# Single replacements in a minibinder against a carboxy-lyase-like domain

A tyrosine projected from a loop at one end of the binding site on the target, a 3-octaprenyl-4-hydroxybenzoate carboxy-lyase-like C-terminal domain-containing protein from Pseudomonadota. A 70-residue minibinder addressed this site with two helices. All structures were computed, and every verdict on binding came from prediction rather than measurement.

Target sequence: MKQIPFETSLLHQLQAQFPTITDISVNSSGGVQVYLVIAMKPRYEGEARHAILAAMASNLHPKWVIAVDPDIDIRSSAEVEWAQSFRVKPSEDVFVVDRTATAPLDPYTDGAFSSSVGIDATKPFGVEFPDVAEVPGWRDFDLPEIDKR

Starting binder: SMNEEEAEREIRRKEAYISLYEGVIEILRQDIDSGKLSKEAEKNARAIMATAASHIDDYRRQIAEIRAAQ

Structure prediction before any mutation:
Amino acid sequence: MKQIPFETSLLHQLQAQFPTITDISVNSSGGVQVYLVIAMKPRYEGEARHAILAAMASNLHPKWVIAVDPDIDIRSSAEVEWAQSFRVKPSEDVFVVDRTATAPLDPYTDGAFSSSVGIDATKPFGVEFPDVAEVPGWRDFDLPEIDKR
Amino acid sequence: SMNEEEAEREIRRKEAYISLYEGVIEILRQDIDSGKLSKEAEKNARAIMATAASHIDDYRRQIAEIRAAQ
């Protein structure tokens, strides 16, 4: 049982350094731990970037690490995708650590180095920015009902 | 014990983990050297760097143990 106990252990480890982390979610399809989402409220500019780097330096070795604000349900792919679409400036909020290893079942690590991606999808620090509730209709996306006529 | 082919794969995998940790340290070193971090941010960056360095030391020991067993 690698996902649930490892999630709890990693959450505790990260919260010791970043006390405003509220939750994490690990996508572990078939034992591959390549996708990590962190919910946190940054206390200073760059804290989400630092939390992402701390997660990359963990024993999880994630390929993708995305940080989001606490208003995002990290277990909803639609909400995480929304945060990446509306709270990420790609030239500033996406970074790559090259020549890394990821999980053993990642096809890009079969005898070769790969890379890891960090995405800061938290609101810009110190700037008033729209909450998710200010975007009409998107919270109903989990079970879309396109037309009831 | 581990055969030579298995040992080589394990060593190469651990070297890739070391490379990950070295990359994390380098990014954080650049952040500190920028002069833009608050005292709290720098303290956290240095703590992450120390954790990464500890993992590098652990993996180097594991590699040495594998090589000695060959």
């Amino acid at each position: 049982m690698k996902q649930i106990p490892f999630e709890t252990s990693l959450l505790h480890q990260l919260q010791a350094q970043f006390p405003t982390i509220t939750d994490i979610s690990v996508n572990s399809s078939g034992g591959v731990q390549v996708y990590l989402v962190i919910a946190m409220k940054p206390r200073y500019e760059g804290e989400a970037r630092h939390a992402i780097l701390a997660a990359m330096a963990s024993n999880l070795h994630p390929k993708w690490v995305i940080a989001v604000d606490p208003d995002i349900d990290i277990r909803s792919s639609a909400e995480v995708e929304w945060a990446q679409s509306f709270r990420v400036k790609p030239s500033e909020d996406v970074f790559v650590v090259d020549r890394t290893a990821t999980a053993p079942l990642d096809p890009y690590t079969d005898g070769a180095f790969s890379s890891s991606v960090g995405i800061d999808a938290t609101k810009p620090f110190g700037v008033e920015f729209p909450d998710v509730a200010e975007v009409p209709g998107w919270r109903d996306f989990d079970l879309p009902e396109i037309d009831k006529r | 014990s581990m055969n030579e082919e298995e040992a080589e794969r394990e060593i190469r995998r651990k070297e890739a983990y070391i490379s990950l940790y070295e990359g994390v340290i380098e990014i954080l070193r650049q952040d500190i050297d920028s002069g833009k971090l608050s005292k709290e941010a720098e303290k956290n960056a240095r703590a992450i760097m120390a954790t990464a360095a500890s993992h590098i030391d652990d993996y180097r020991r594991q590699i040495a143990e594998i090589r000695a067993a060959q």

In the starting model, the binder's first helix ran from the target's Ala101 and Phe113, past His61, Ala57 and Leu53, to Arg49. Its second helix met the target's Tyr44, Phe18, His50 and Ala54. Each candidate carried one replacement and was compared with the current lead, initially the starting binder.

## Asparagine 44 to alanine

Replacing asparagine 44 with alanine was predicted to improve binding. On the binder's second helix, Asn44 had formed a hydrogen bond with the target's Tyr44, whereas alanine only grazed that residue, Gln17 and His50. The binder's Leu28, Asp31 and Leu37 also lost their contacts with target His50. These losses did not explain the gain, although alanine favors helices and may have eased a tight fit. The candidate became the current lead.

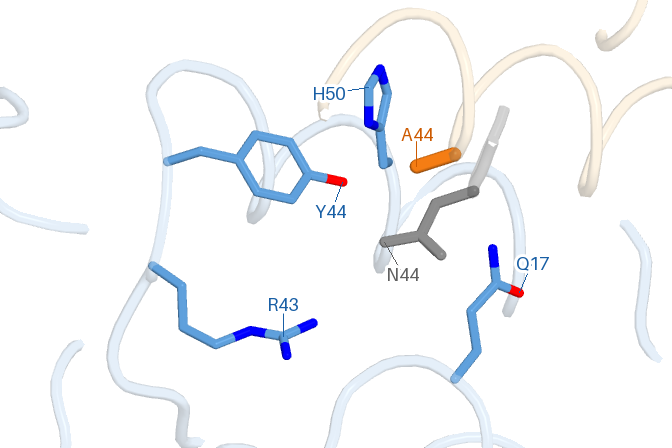
Binder asparagine 44 to alanine near target Gln17, Arg43, Tyr44 and His50, with the old side chain gray, the new one orange and target residues blue. Dashes in these pictures mark polar contacts in a single prediction; only those that persist from model to model count as bonds in the text.

## Tyrosine 21 to asparagine

Predicted binding after changing tyrosine 21 to asparagine was better than that of the current lead. The tyrosine, on the first helix, had rested against the target's Ala57 and hydrogen-bonded to His61. Asparagine kept only a faint contact with Ala57, while the binder's Leu20 gained contact with that residue and lost it with His61. Removing the bulky ring may have let the helix settle more comfortably. The replacement was carried forward.

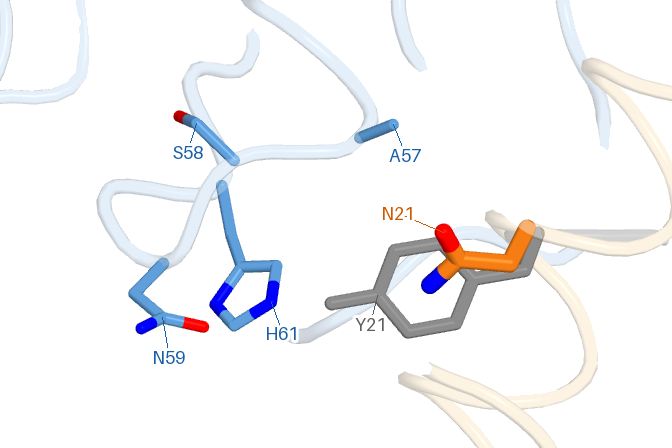
Binder tyrosine 21 to asparagine, with target Ala57, Ser58, Asn59 and His61.

## Aspartate 31 to glutamate

With aspartate 31 changed to glutamate, the modelled complex appeared as stable as the current lead. Both acids formed a salt bridge from the first helix to the target's Arg49. The longer glutamate added a hydrogen bond to target His50 without evident benefit, suggesting that the shared negative charge mattered more than reach. Aspartate was retained.

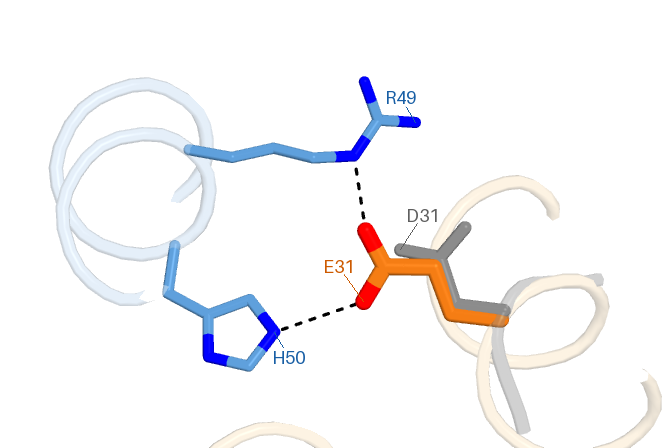
Binder aspartate 31 to glutamate, with target Arg49 and His50.

## Alanine 41 to leucine

Changing alanine 41 to leucine was predicted to make the binder hold the target far less well. Both side chains lay against the target's Tyr44 from the second helix, so the larger one gained no new partner. Farther away, binder Leu20 lost contact with target Ala57. Leucine may have been too large for the space and displaced the binder. It was not kept.

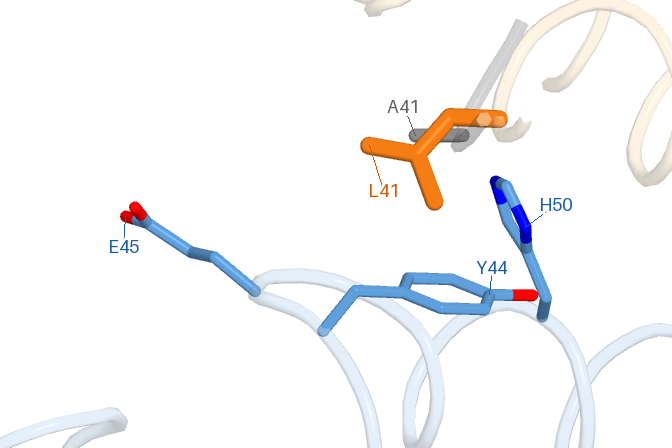
Binder alanine 41 to leucine, with target Tyr44, Glu45 and His50.

## Threonine 51 to glutamine

Replacing threonine 51 with glutamine made no difference to predicted binding. Threonine, on the second helix, had no consistent target contact, while glutamine reached far enough to hydrogen-bond with the target's Gln17. Such a bond may do little more than replace bonds to water. The current lead was unchanged.

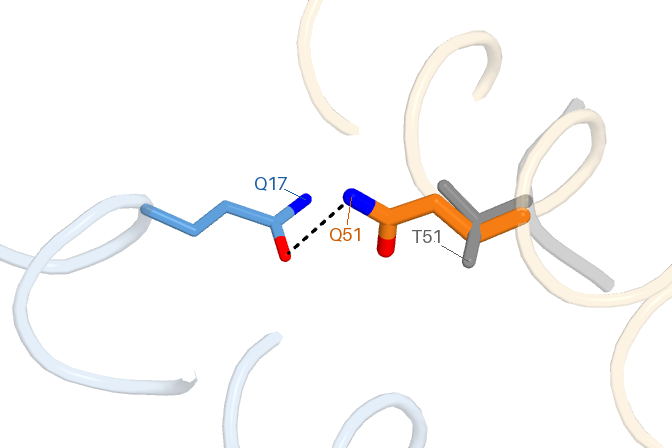
Binder threonine 51 to glutamine, with target Gln17.

## Leucine 20 to isoleucine

Computed binding after changing leucine 20 to isoleucine was on par with that of the current lead. From the first helix, leucine had contacted the target's Met56, Ala57 and Thr100. Isoleucine kept Met56 and Thr100, and the binder's Asn21 took over the contact with Ala57. The two similarly sized hydrocarbon side chains seemed interchangeable, and leucine stayed.

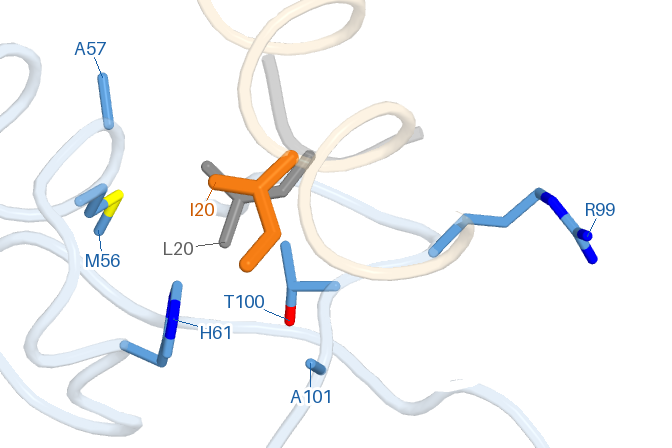
Binder leucine 20 to isoleucine, with target Met56, Ala57, His61, Arg99, Thr100 and Ala101.

## Leucine 20 to glutamate

With leucine 20 changed to glutamate, the predicted complex appeared more stable than the current lead. Glutamate gave up leucine's contacts with target Met56 and Ala57 but remained against Thr100. It also lay against the target's His61 and hydrogen-bonded to both that residue and the backbone of Ala101. The binder's Asn21 and Val24 now covered target Ala57.

A carboxylate can accept hydrogen bonds from a histidine ring and a backbone amide, so it plausibly satisfied polar groups that neither leucine nor isoleucine could. This candidate became the current lead.

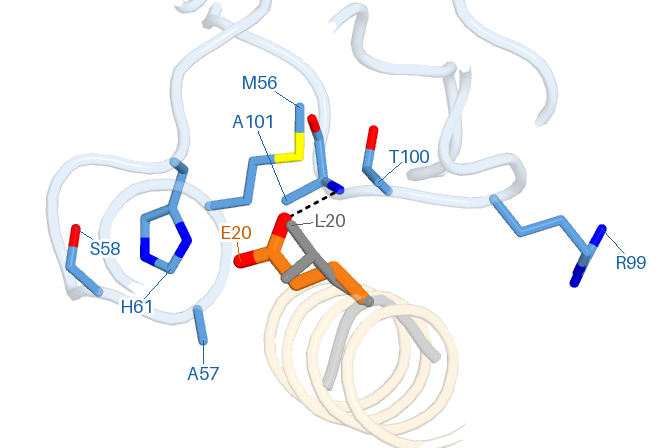
Binder leucine 20 to glutamate, with target Met56, Ala57, Ser58, His61, Arg99, Thr100 and Ala101.

## Alanine 41 to histidine

Changing alanine 41 to histidine gave a binder expected to bind much more weakly. Histidine still met the target's Tyr44, but the binder's Glu40 and Ala44 no longer did. Binder Leu28, Asp31 and Leu37 regained contact with target His50, which evidently did not compensate. As with leucine at this position, crowding was a likely cause, and alanine was retained.

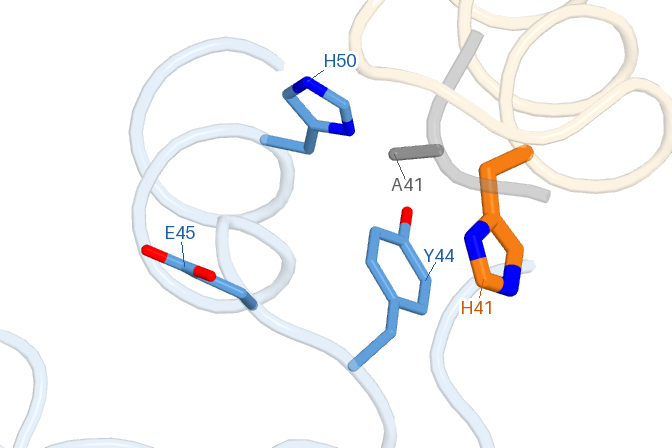
Binder alanine 41 to histidine, with target Tyr44, Glu45 and His50.

## Glutamate 20 to proline

Replacing glutamate 20 with proline was predicted to impair binding severely. Proline touched only the target's Thr100, and the hydrogen bonds to His61 and the Ala101 backbone disappeared. Because proline lacks a backbone amide hydrogen, it may also have distorted the first helix, so the lost bonds need not account for the whole decline. Glutamate stayed.

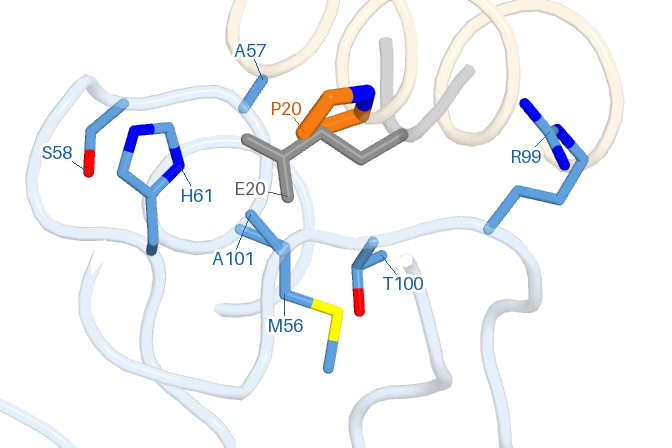
Binder glutamate 20 to proline, with target Met56, Ala57, Ser58, His61, Arg99, Thr100 and Ala101.

## Glutamate 15 to isoleucine

Predicted binding after changing glutamate 15 to isoleucine matched that of the current lead. Either side chain on the first helix merely brushed the target's Phe113. A hydrophobic residue can suit an aromatic neighbor, but this position seemed too peripheral to benefit. The replacement was not adopted.

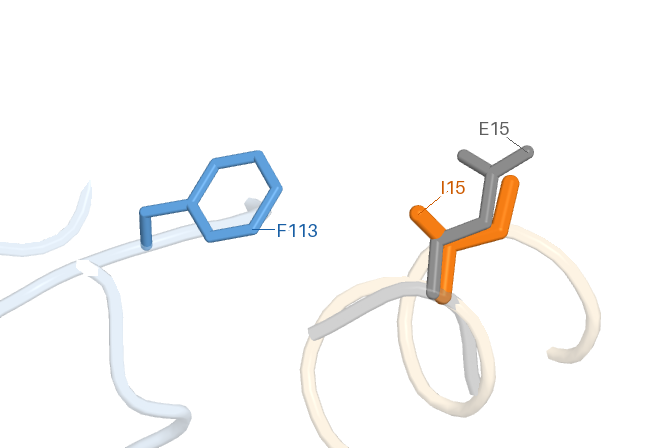
Binder glutamate 15 to isoleucine, with target Phe113.

## Alanine 16 to methionine

With alanine 16 changed to methionine, the modelled complex appeared about as stable as the current lead. Alanine, on the first helix, had sat against the target's Ala101, Ala112 and Phe113. Methionine kept Ala101 and Phe113 but lost Ala112. Its flexible chain was apparently accommodated without improving the fit, and alanine remained.

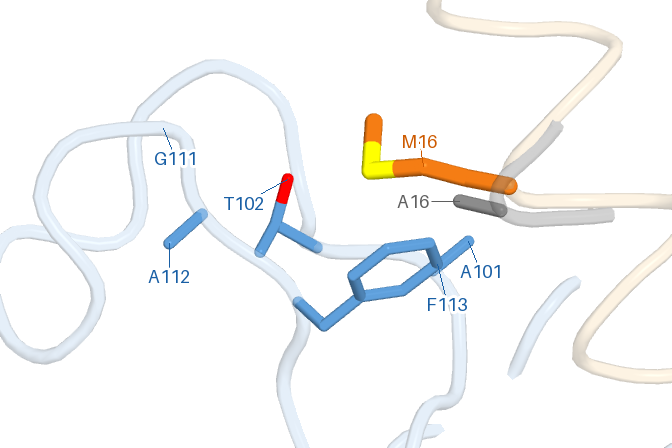
Binder alanine 16 to methionine, with target Ala101, Thr102, Gly111, Ala112 and Phe113.

## Tyrosine 17 to histidine

Changing tyrosine 17 to histidine was predicted to weaken the binder's hold on the target. Both rings, on the first helix, contacted the target's His61 and Ala101, and histidine added a hydrogen bond to His61. The contacts alone therefore did not explain the decline. The larger tyrosine ring may have covered this surface better, and it was kept.

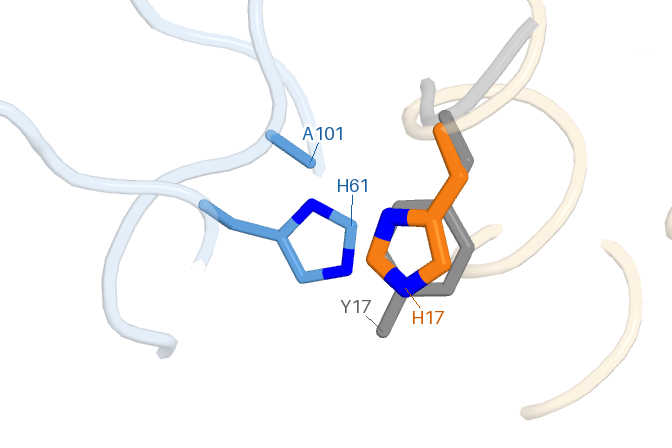
Binder tyrosine 17 to histidine, with target His61 and Ala101.

## Alanine 41 to glutamate

Replacing alanine 41 with glutamate was expected to impair binding. Glutamate lay against the target's Tyr44, but the binder's Glu40 and Ala44 lost contact with it, as they had with histidine at position 41. The penalty was smaller than for leucine or histidine. Still, hydrophobic, aromatic and acidic side chains had all fared worse than alanine, pointing to size as the common problem. The current lead stood.

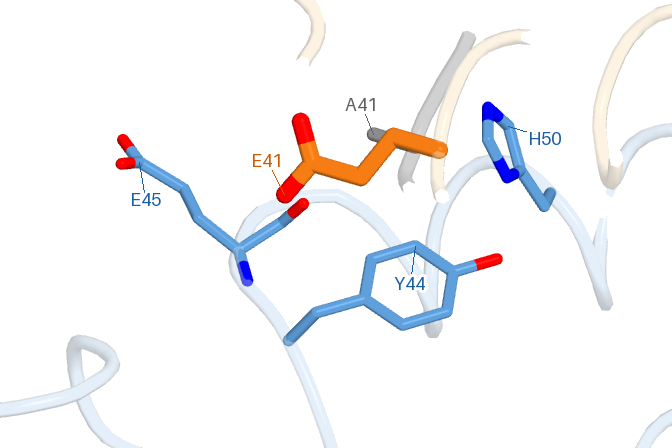
Binder alanine 41 to glutamate, with target Tyr44, Glu45 and His50.

## Alanine 16 to serine

Computed binding after changing alanine 16 to serine was comparable to that of the current lead. Serine kept the contacts with target Ala101 and Phe113, lost Ala112 and hydrogen-bonded to the backbone of Thr102. Binder Glu20 also came to rest against target Ala101. Together with the methionine result, this suggested a position tolerant of both size and polarity. Alanine was retained.

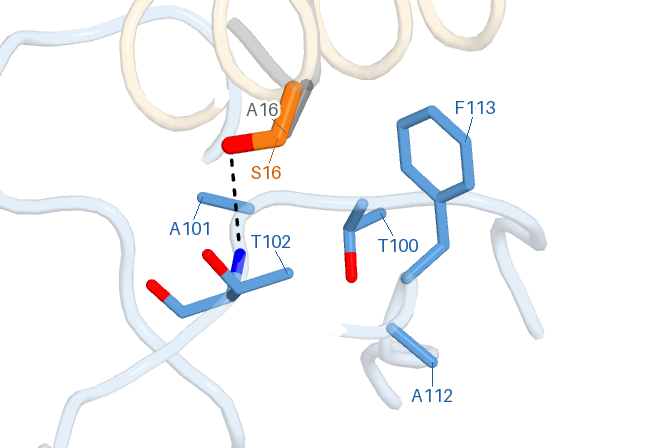
Binder alanine 16 to serine, with target Thr100, Ala101, Thr102, Ala112 and Phe113.

## Aspartate 31 to glycine

With aspartate 31 changed to glycine, the predicted complex appeared less stable than the current lead. The salt bridge to the target's Arg49 vanished, and glycine made no lasting contact. Since glutamate had preserved both the bridge and predicted binding, the charge pair probably contributed, though glycine may also have loosened the helix. Aspartate stayed.

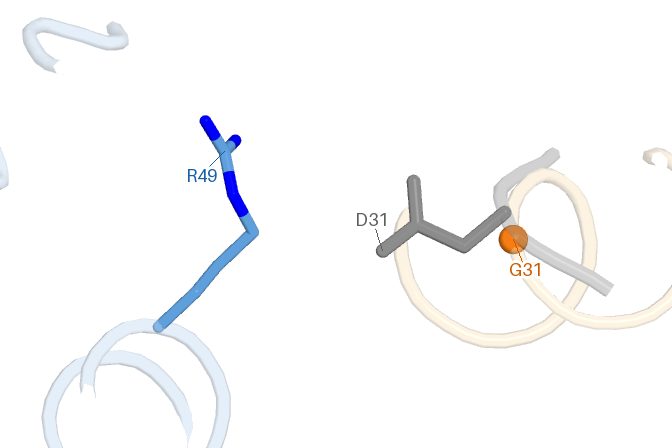
Binder aspartate 31 to glycine, with target Arg49.

## Alanine 45 to isoleucine

Changing alanine 45 to isoleucine gave a binder expected to bind less well. Alanine, on the second helix, had only skimmed the target's His50, whereas isoleucine pressed against it. Binder Leu28 and Asp31 regained contact with His50, but binder Glu40 lost target Tyr44. The branched side chain may have pushed the helix away from the tyrosine. It was not carried forward.

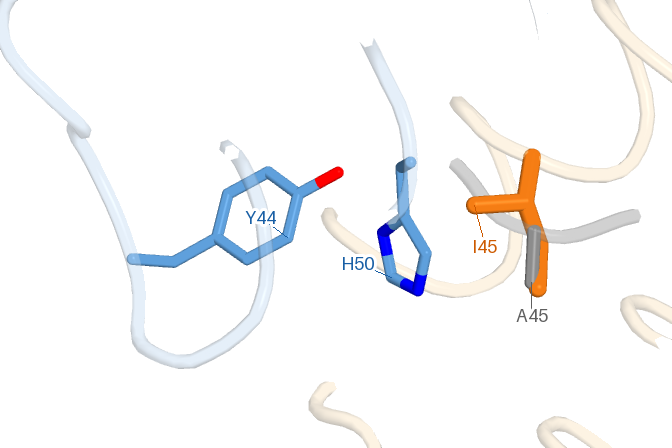
Binder alanine 45 to isoleucine, with target Tyr44 and His50.

## Glutamate 40 to lysine

Replacing glutamate 40 with lysine left predicted binding about the same. Both side chains lay against the target's Tyr44 from the second helix. The tolerance of a charge reversal suggested that this contact relied on the hydrocarbon portion they share. Glutamate was retained.

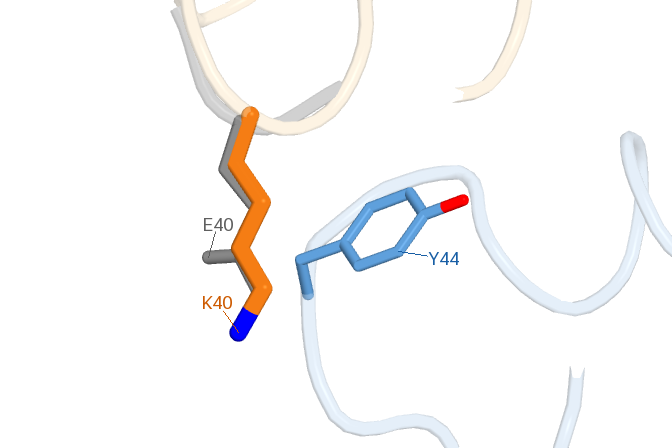
Binder glutamate 40 to lysine, with target Tyr44.

## Final design and requirements of the site

The best design combined asparagine 44 to alanine, tyrosine 21 to asparagine and leucine 20 to glutamate. Its interface was modelled with confidence, and its predicted binding was far better than that of the starting binder.

Final binder: SMNEEEAEREIRRKEAYISENEGVIEILRQDIDSGKLSKEAEKAARAIMATAASHIDDYRRQIAEIRAAQ

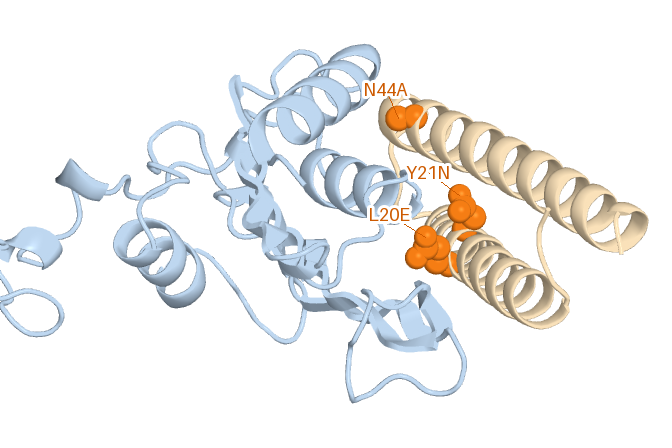
The whole final complex, with the target pale blue, the binder pale orange and the side chains that differ from the start as orange spheres.

On the binder's first helix, the predictions favored glutamate at position 20, bonded to the target's His61 and Ala101 backbone. They also favored tyrosine over histidine at 17, the smaller asparagine over tyrosine at 21, and an acid at 31 opposite target Arg49. On the second helix, they favored alanine at 41, 44 and 45, facing the target's Tyr44 and His50. Binder positions 15, 16, 40 and 51 tolerated the replacements tried.

Other parts of the modelled interface went untested. The binder's hydrophobic Val24, Ile27 and Leu28 covered target Leu53, and Ile48 met target Phe18, His50 and Ala54. Binder Ser19 and His55 hydrogen-bonded to the target backbone at Arg99 and Ala57, respectively.

The predictions argued against bulk at binder positions 41 and 45, proline at 20 and glycine at 31. They did not reward added hydrogen bonds in general, or extra contact with target His50. Overall, they favored small side chains beside the target's Tyr44, hydrophobic cover across the middle of the site, and acidic groups placed to meet its His61 and Arg49.